Side-chain changes in a nanobody against an HxlR family regulator

The target was an HxlR family transcriptional regulator from Rivihabitans pingtungensis, and the binder was a 112-residue nanobody.

Target sequence: MSASPCTSACPVQTVVDLIQGKWTPQILRALLPGMCRFTCLRRQLPGISAKVLSQRLRELEAQGLLLRTVLPCVPPAVEYRLSASGAELADLLGSLYHFGVRHLNQHTRYAA

Starting nanobody: EVQLVESGGGLVQAGGSLRLSCVASGITVSSSQIAWYRQPPGNERDWVATIYRSLILYADSVKGRFTVSRDNAKNTLYLQMNSLEPEDTATYYCWDLASNIWGQGTLVTVSS

The site spanned two main stretches of the target: helical L31 and L32 leading into the P33–M35 loop, and strand residues R81 and L82 leading into a helix bearing A84, A87, E88 and D91. Numbering is sequential along each chain and follows no antibody scheme.

All structures and shifts in binding were computed, not measured. Each variant was built on and compared with the template, meaning the best design so far, initially the starting nanobody.

1. When L55K was introduced, the predicted complex was much weaker. In CDR2, L55 had rested against target L32, whereas the lysine variant had no reliable placement. A charge may have been unwelcome beside that hydrophobic side chain.

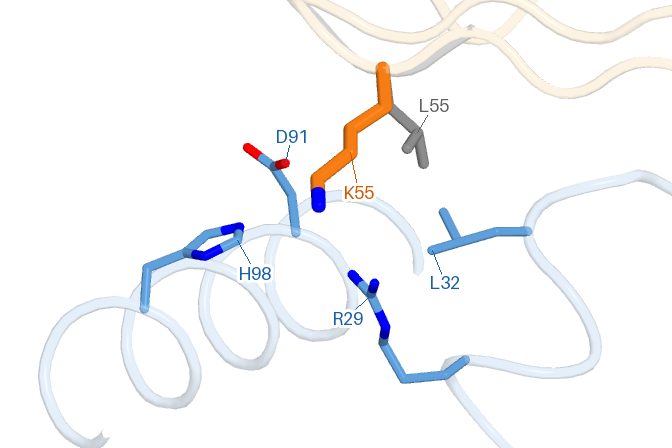
L55K overlaid on the template near target R29, L32, D91 and H98, with the old side chain gray, the new one orange and target residues blue. Dashes in these pictures mark polar contacts in a single prediction; the description keeps to bonds found in a majority of the models.

2. Predicted engagement of the target by the L55F variant waned sharply, and no dependable binding mode emerged. Phenylalanine kept the position hydrophobic, so the spot beside target L32 probably demanded a particular size or shape too.

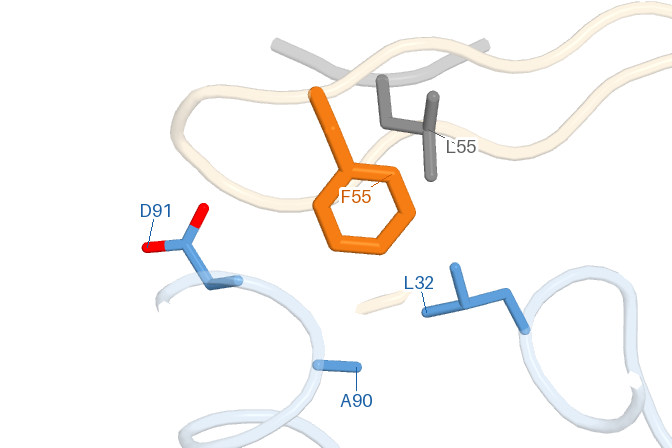
L55F beside target L32, A90 and D91.

3. For modelled binding, A35W with S99E was highly detrimental. Binder A35 had only grazed target P33, and binder S99 target R81. Tryptophan may have crowded the target loop, but the variant's position was uncertain and neither change was isolated.

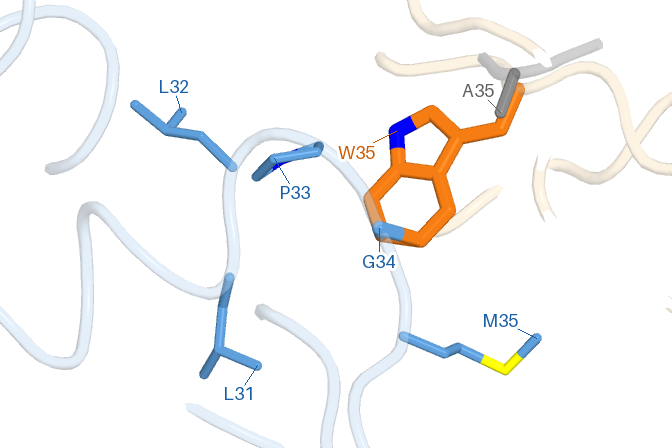
A35W near target L31 through M35.

4. The Q33R variant was predicted to engage the target far less strongly than the template did. In CDR1, Q33 had hydrogen-bonded to the backbone of target L32 and touched A87. Arginine yielded no convincing complex, perhaps being too long and charged for these nonpolar surroundings.

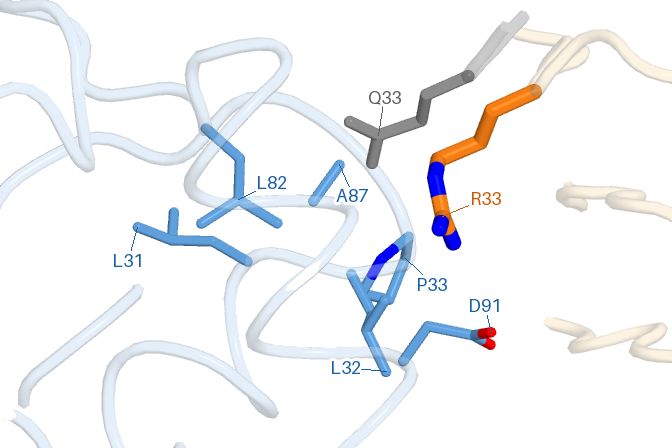
Q33R among target L31, L32, L82 and A87.

5. With L55D, predicted binding deteriorated greatly, and the nanobody could not be placed reliably. Aspartate removed the hydrophobic partner of target L32 and may also have repelled nearby target D91.

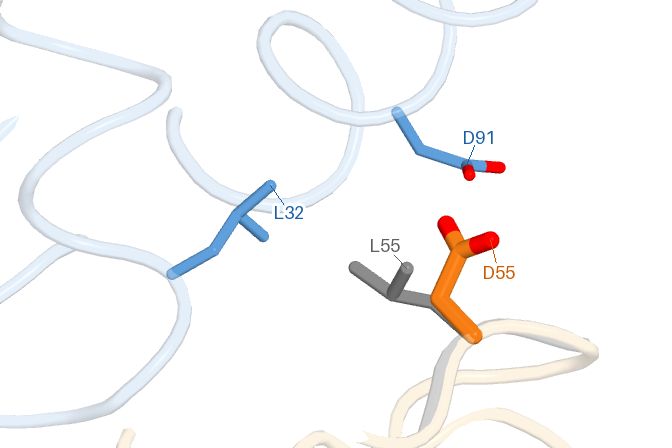
L55D overlaid on the template beside target L32 and D91.

6. Versus the template, the variant with T50I and A98I was predicted to be much the weaker binder. Binder T50 had hydrogen-bonded to the backbone of target P33, while binder A98 skimmed target L67, R81, L82 and A84. No trustworthy arrangement resulted. Isoleucine lacks threonine's hydroxyl, a plausible cost, although added bulk at 98 could also have mattered.

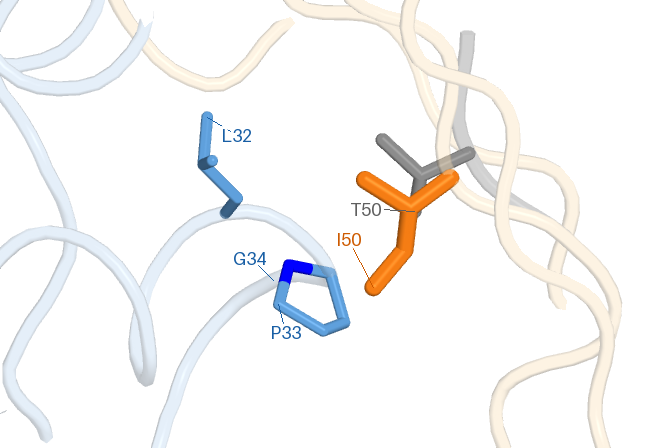
T50I overlaid on the template near target L32, P33 and G34.

7. When T50L and L97R were introduced, the modelled complex was far weaker, with no settled geometry. Binder position 50 again lost its hydroxyl. In CDR3, L97 had touched target G34 and bonded through its backbone to target R81, so arginine there may have brought like charges together.

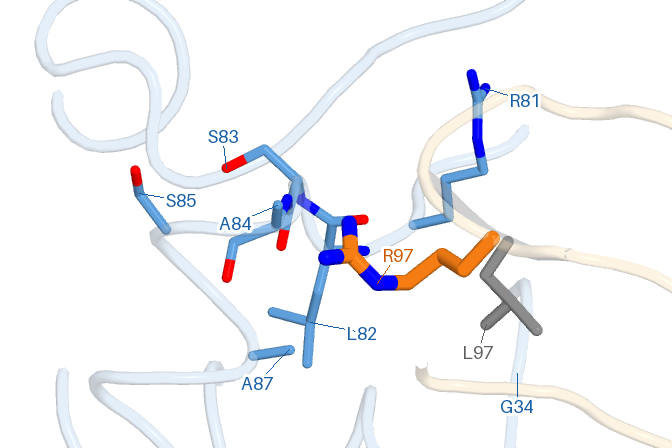
L97R overlaid on the template near target G34, R81 and L82.

8. Computed engagement by the Q33W variant waned. Tryptophan kept the hydrogen bond to target L32 and extended its packing from A87 to L32, L82 and A90. However, binder Y52 lost its hold on target E88, and binder L55 left target L32. The large ring seemingly gained its contacts at the expense of CDR2.

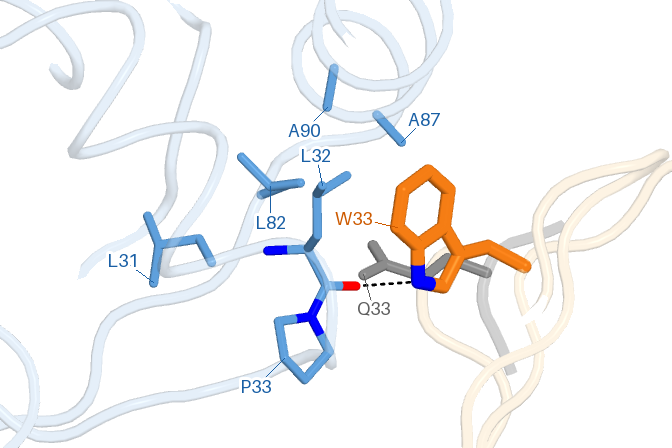
Q33W among target L32, L82, A87 and A90.

9. As far as predicted binding went, L97I was beneficial. The residue kept its backbone hydrogen bond to target R81 and now leaned on R81 instead of G34, while binder A98 gained its own backbone bond to R81. Isoleucine's branching near the main chain may have aligned CDR3 with the target strand. This variant became the template.

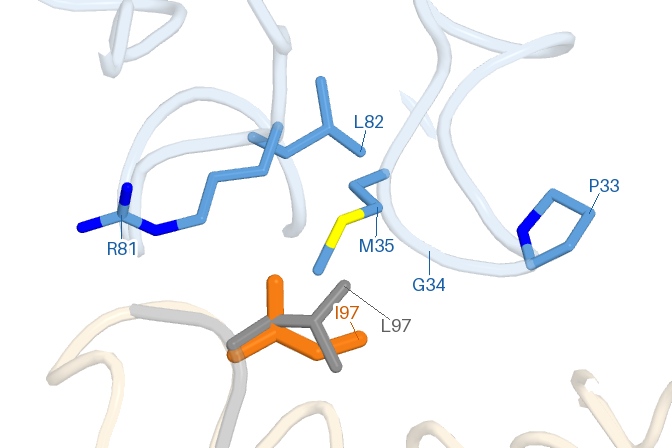
L97I near target G34, M35, R81 and L82.

10. The variant with Q33Y and I97L was expected to engage less strongly than the template did. Tyrosine bonded to the backbone of target L32, whereas this template's glutamine had reached both L31 and L32. Binder Y52 also parted from target E88, and binder R53 from target D91. Because I97L undid the previous gain, tyrosine's share of the loss was unclear.

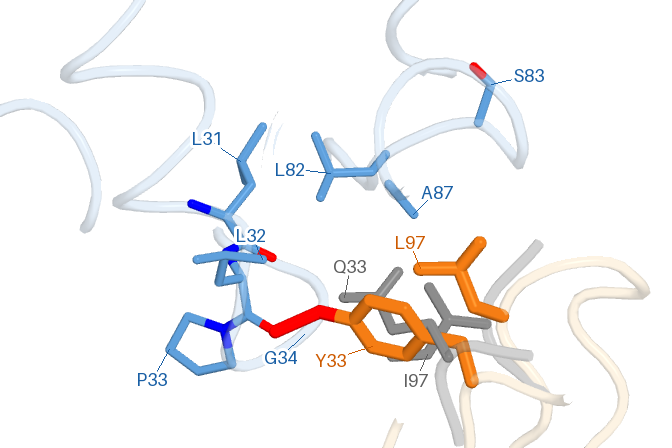
Q33Y and I97L near target L31, L32, L82 and A87.

11. With Q33V and A98Q, computed binding deteriorated markedly, leaving no credible placement. Valine could not supply glutamine's side-chain hydrogen bonds to target L31 and L32, and a larger residue may have fitted poorly where binder A98 met target A84. Either could have been responsible.

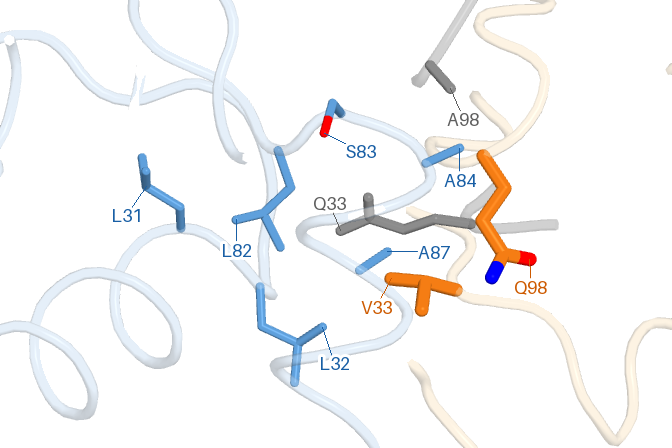
Q33V and A98Q near target L31, L32, A84 and A87.

12. Versus the template, the L57V variant was modelled as a far weaker binder. In CDR2, L57 had lain against target L32 and P33, but valine made no lasting contact, apparently being too short. The salt bridge from binder R53 to target E88 also disappeared.

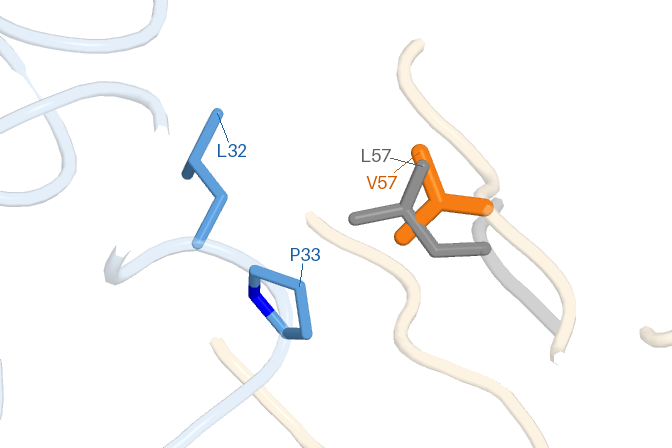
L57V beside target L32 and P33.

13. When Q33H and L55I were introduced, the predicted complex was tighter. Histidine gave up the hydrogen bond to target L31, kept the one to L32, and nestled among L32, L82 and A87. Isoleucine retained contact with target L32 and added D91, while binder Y37 gained a bond to the backbone of target M35. Fuller packing probably helped, though neither change could be credited alone. Both joined I97 in the new template.

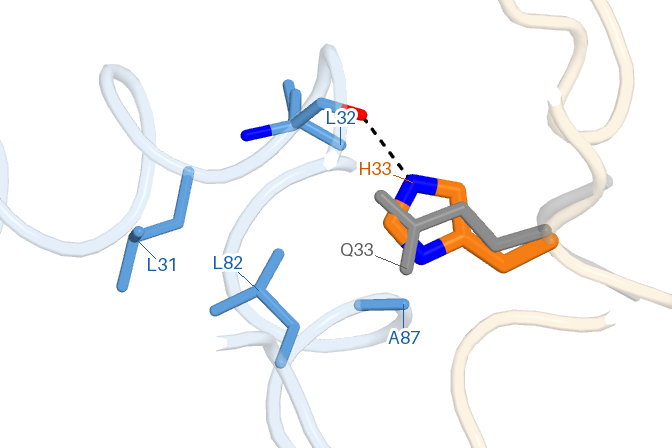
Q33H among target L31, L32, L82 and A87.

14. Predicted engagement by the variant with H33F and R53T waned steeply, and its orientation was unresolved. Phenylalanine could not reproduce histidine's hydrogen bond to target L32, nor threonine the salt bridges to target E88 and D91. Both losses may have contributed.

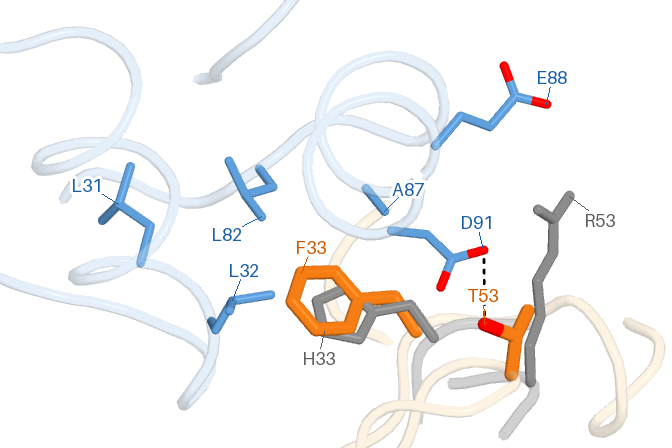
H33F and R53T near target L32, L82, E88 and D91.

15. For computed binding, H33W was strongly detrimental. Histidine had fitted among target L32, L82 and A87, but tryptophan gave no well-defined complex. Together with Q33W, this suggested limited room at binder position 33.

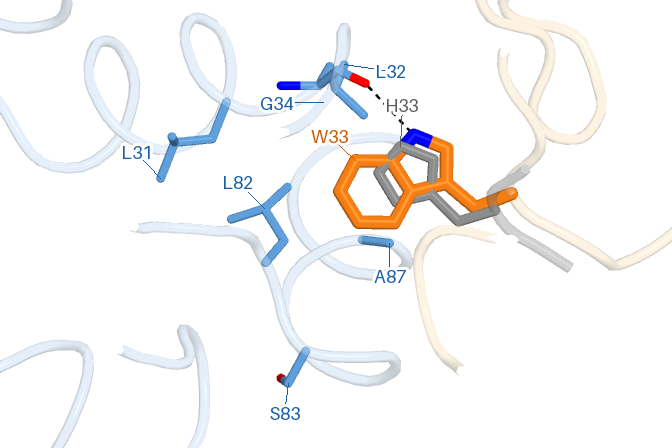
H33W among target L31, L32, L82 and A87.

16. The R53S variant was predicted to engage much less strongly than the template did. Salt bridges from this CDR2 residue to target E88 and D91 gave way to a hydrogen bond with D91. The acidic patch appeared to need a long, positive side chain, with polarity alone insufficient.

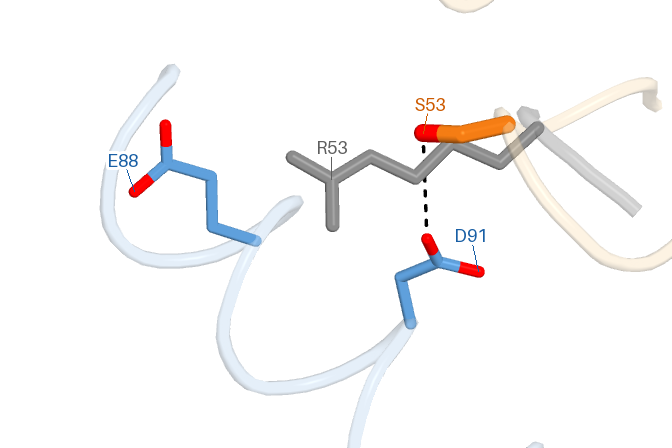
R53S facing target E88 and D91.

17. With I97V and N100L, modelled binding deteriorated. Both CDR3 positions still lay against target R81, and the backbone bond from 97 survived, so the contacts did not explain the decline.

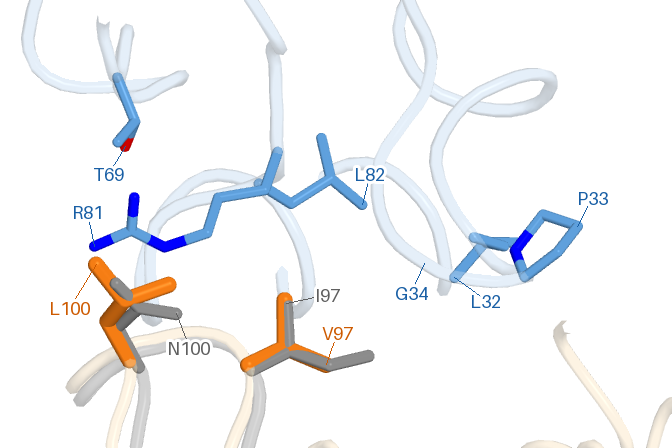
I97V and N100L near target G34, T69, R81 and L82.

18. Versus the template, the I97H variant was expected to be the weaker binder. Histidine preserved the interactions with target R81, touched G34 and L82, and hydrogen-bonded to the L82 backbone. Yet binder H33 lost target L82, and binder A98 lost target A84, suggesting that the ring displaced useful neighbours.

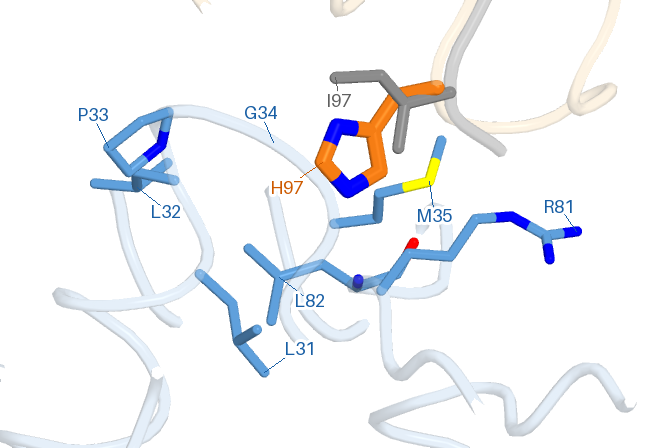
I97H near target G34, R81 and L82.

19. When Y52N was introduced, the predicted complex was weaker. The CDR2 tyrosine had covered target A87, E88 and D91 and bonded to the E88 backbone, whereas asparagine offered only a hydrogen bond to D91. Binder R53 and I55 also lost target D91, so the ring probably helped seat the loop on the helix.

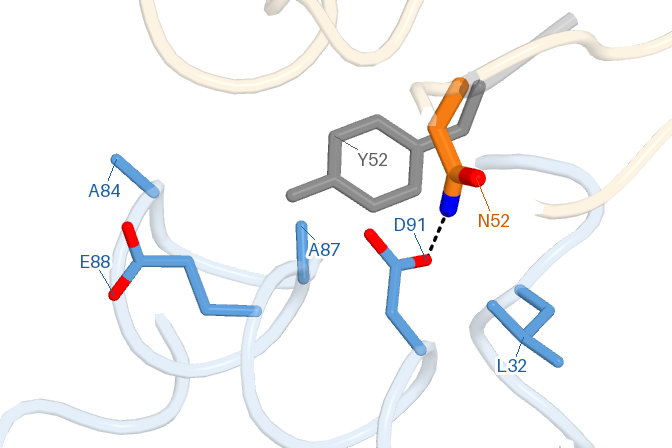
Y52N facing target A87, E88 and D91.

The best design was variant 13, carrying Q33H, L55I and L97I, and it was predicted to bind far better than the starting nanobody.

Final nanobody: EVQLVESGGGLVQAGGSLRLSCVASGITVSSSHIAWYRQPPGNERDWVATIYRSIILYADSVKGRFTVSRDNAKNTLYLQMNSLEPEDTATYYCWDIASNIWGQGTLVTVSS

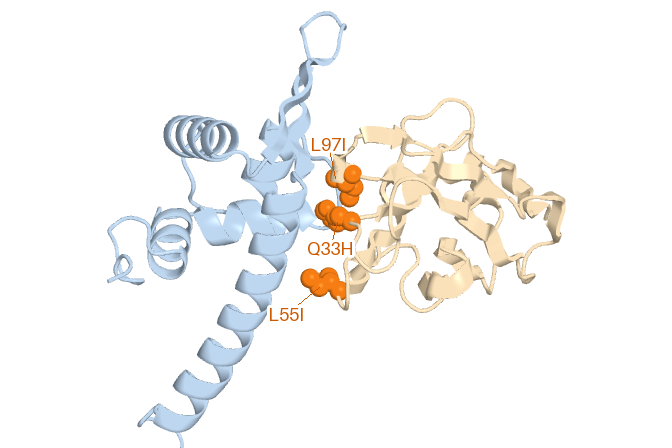
The final complex, with the target pale blue, the binder pale orange and side chains that differ from the start as orange spheres.

Against the target helix at A87, E88 and D91, the predictions favored a binder with aromatic Y52 and positive R53. Around target L32 and P33, they favored a medium-sized hydrogen-bonding residue at binder position 33, an aliphatic one at 55 and leucine's reach at 57. Beside target R81, they favored isoleucine at binder position 97, with backbone bonds from 97 and 98. Binder Y37, W47, T50, W95 and W102 held the target's P33–M35 loop, though none was changed alone. The changes to avoid, by these predictions, were charge or an aromatic ring at 55, arginine or tryptophan at 33, histidine at 97, and shorter side chains at 52, 53 or 57.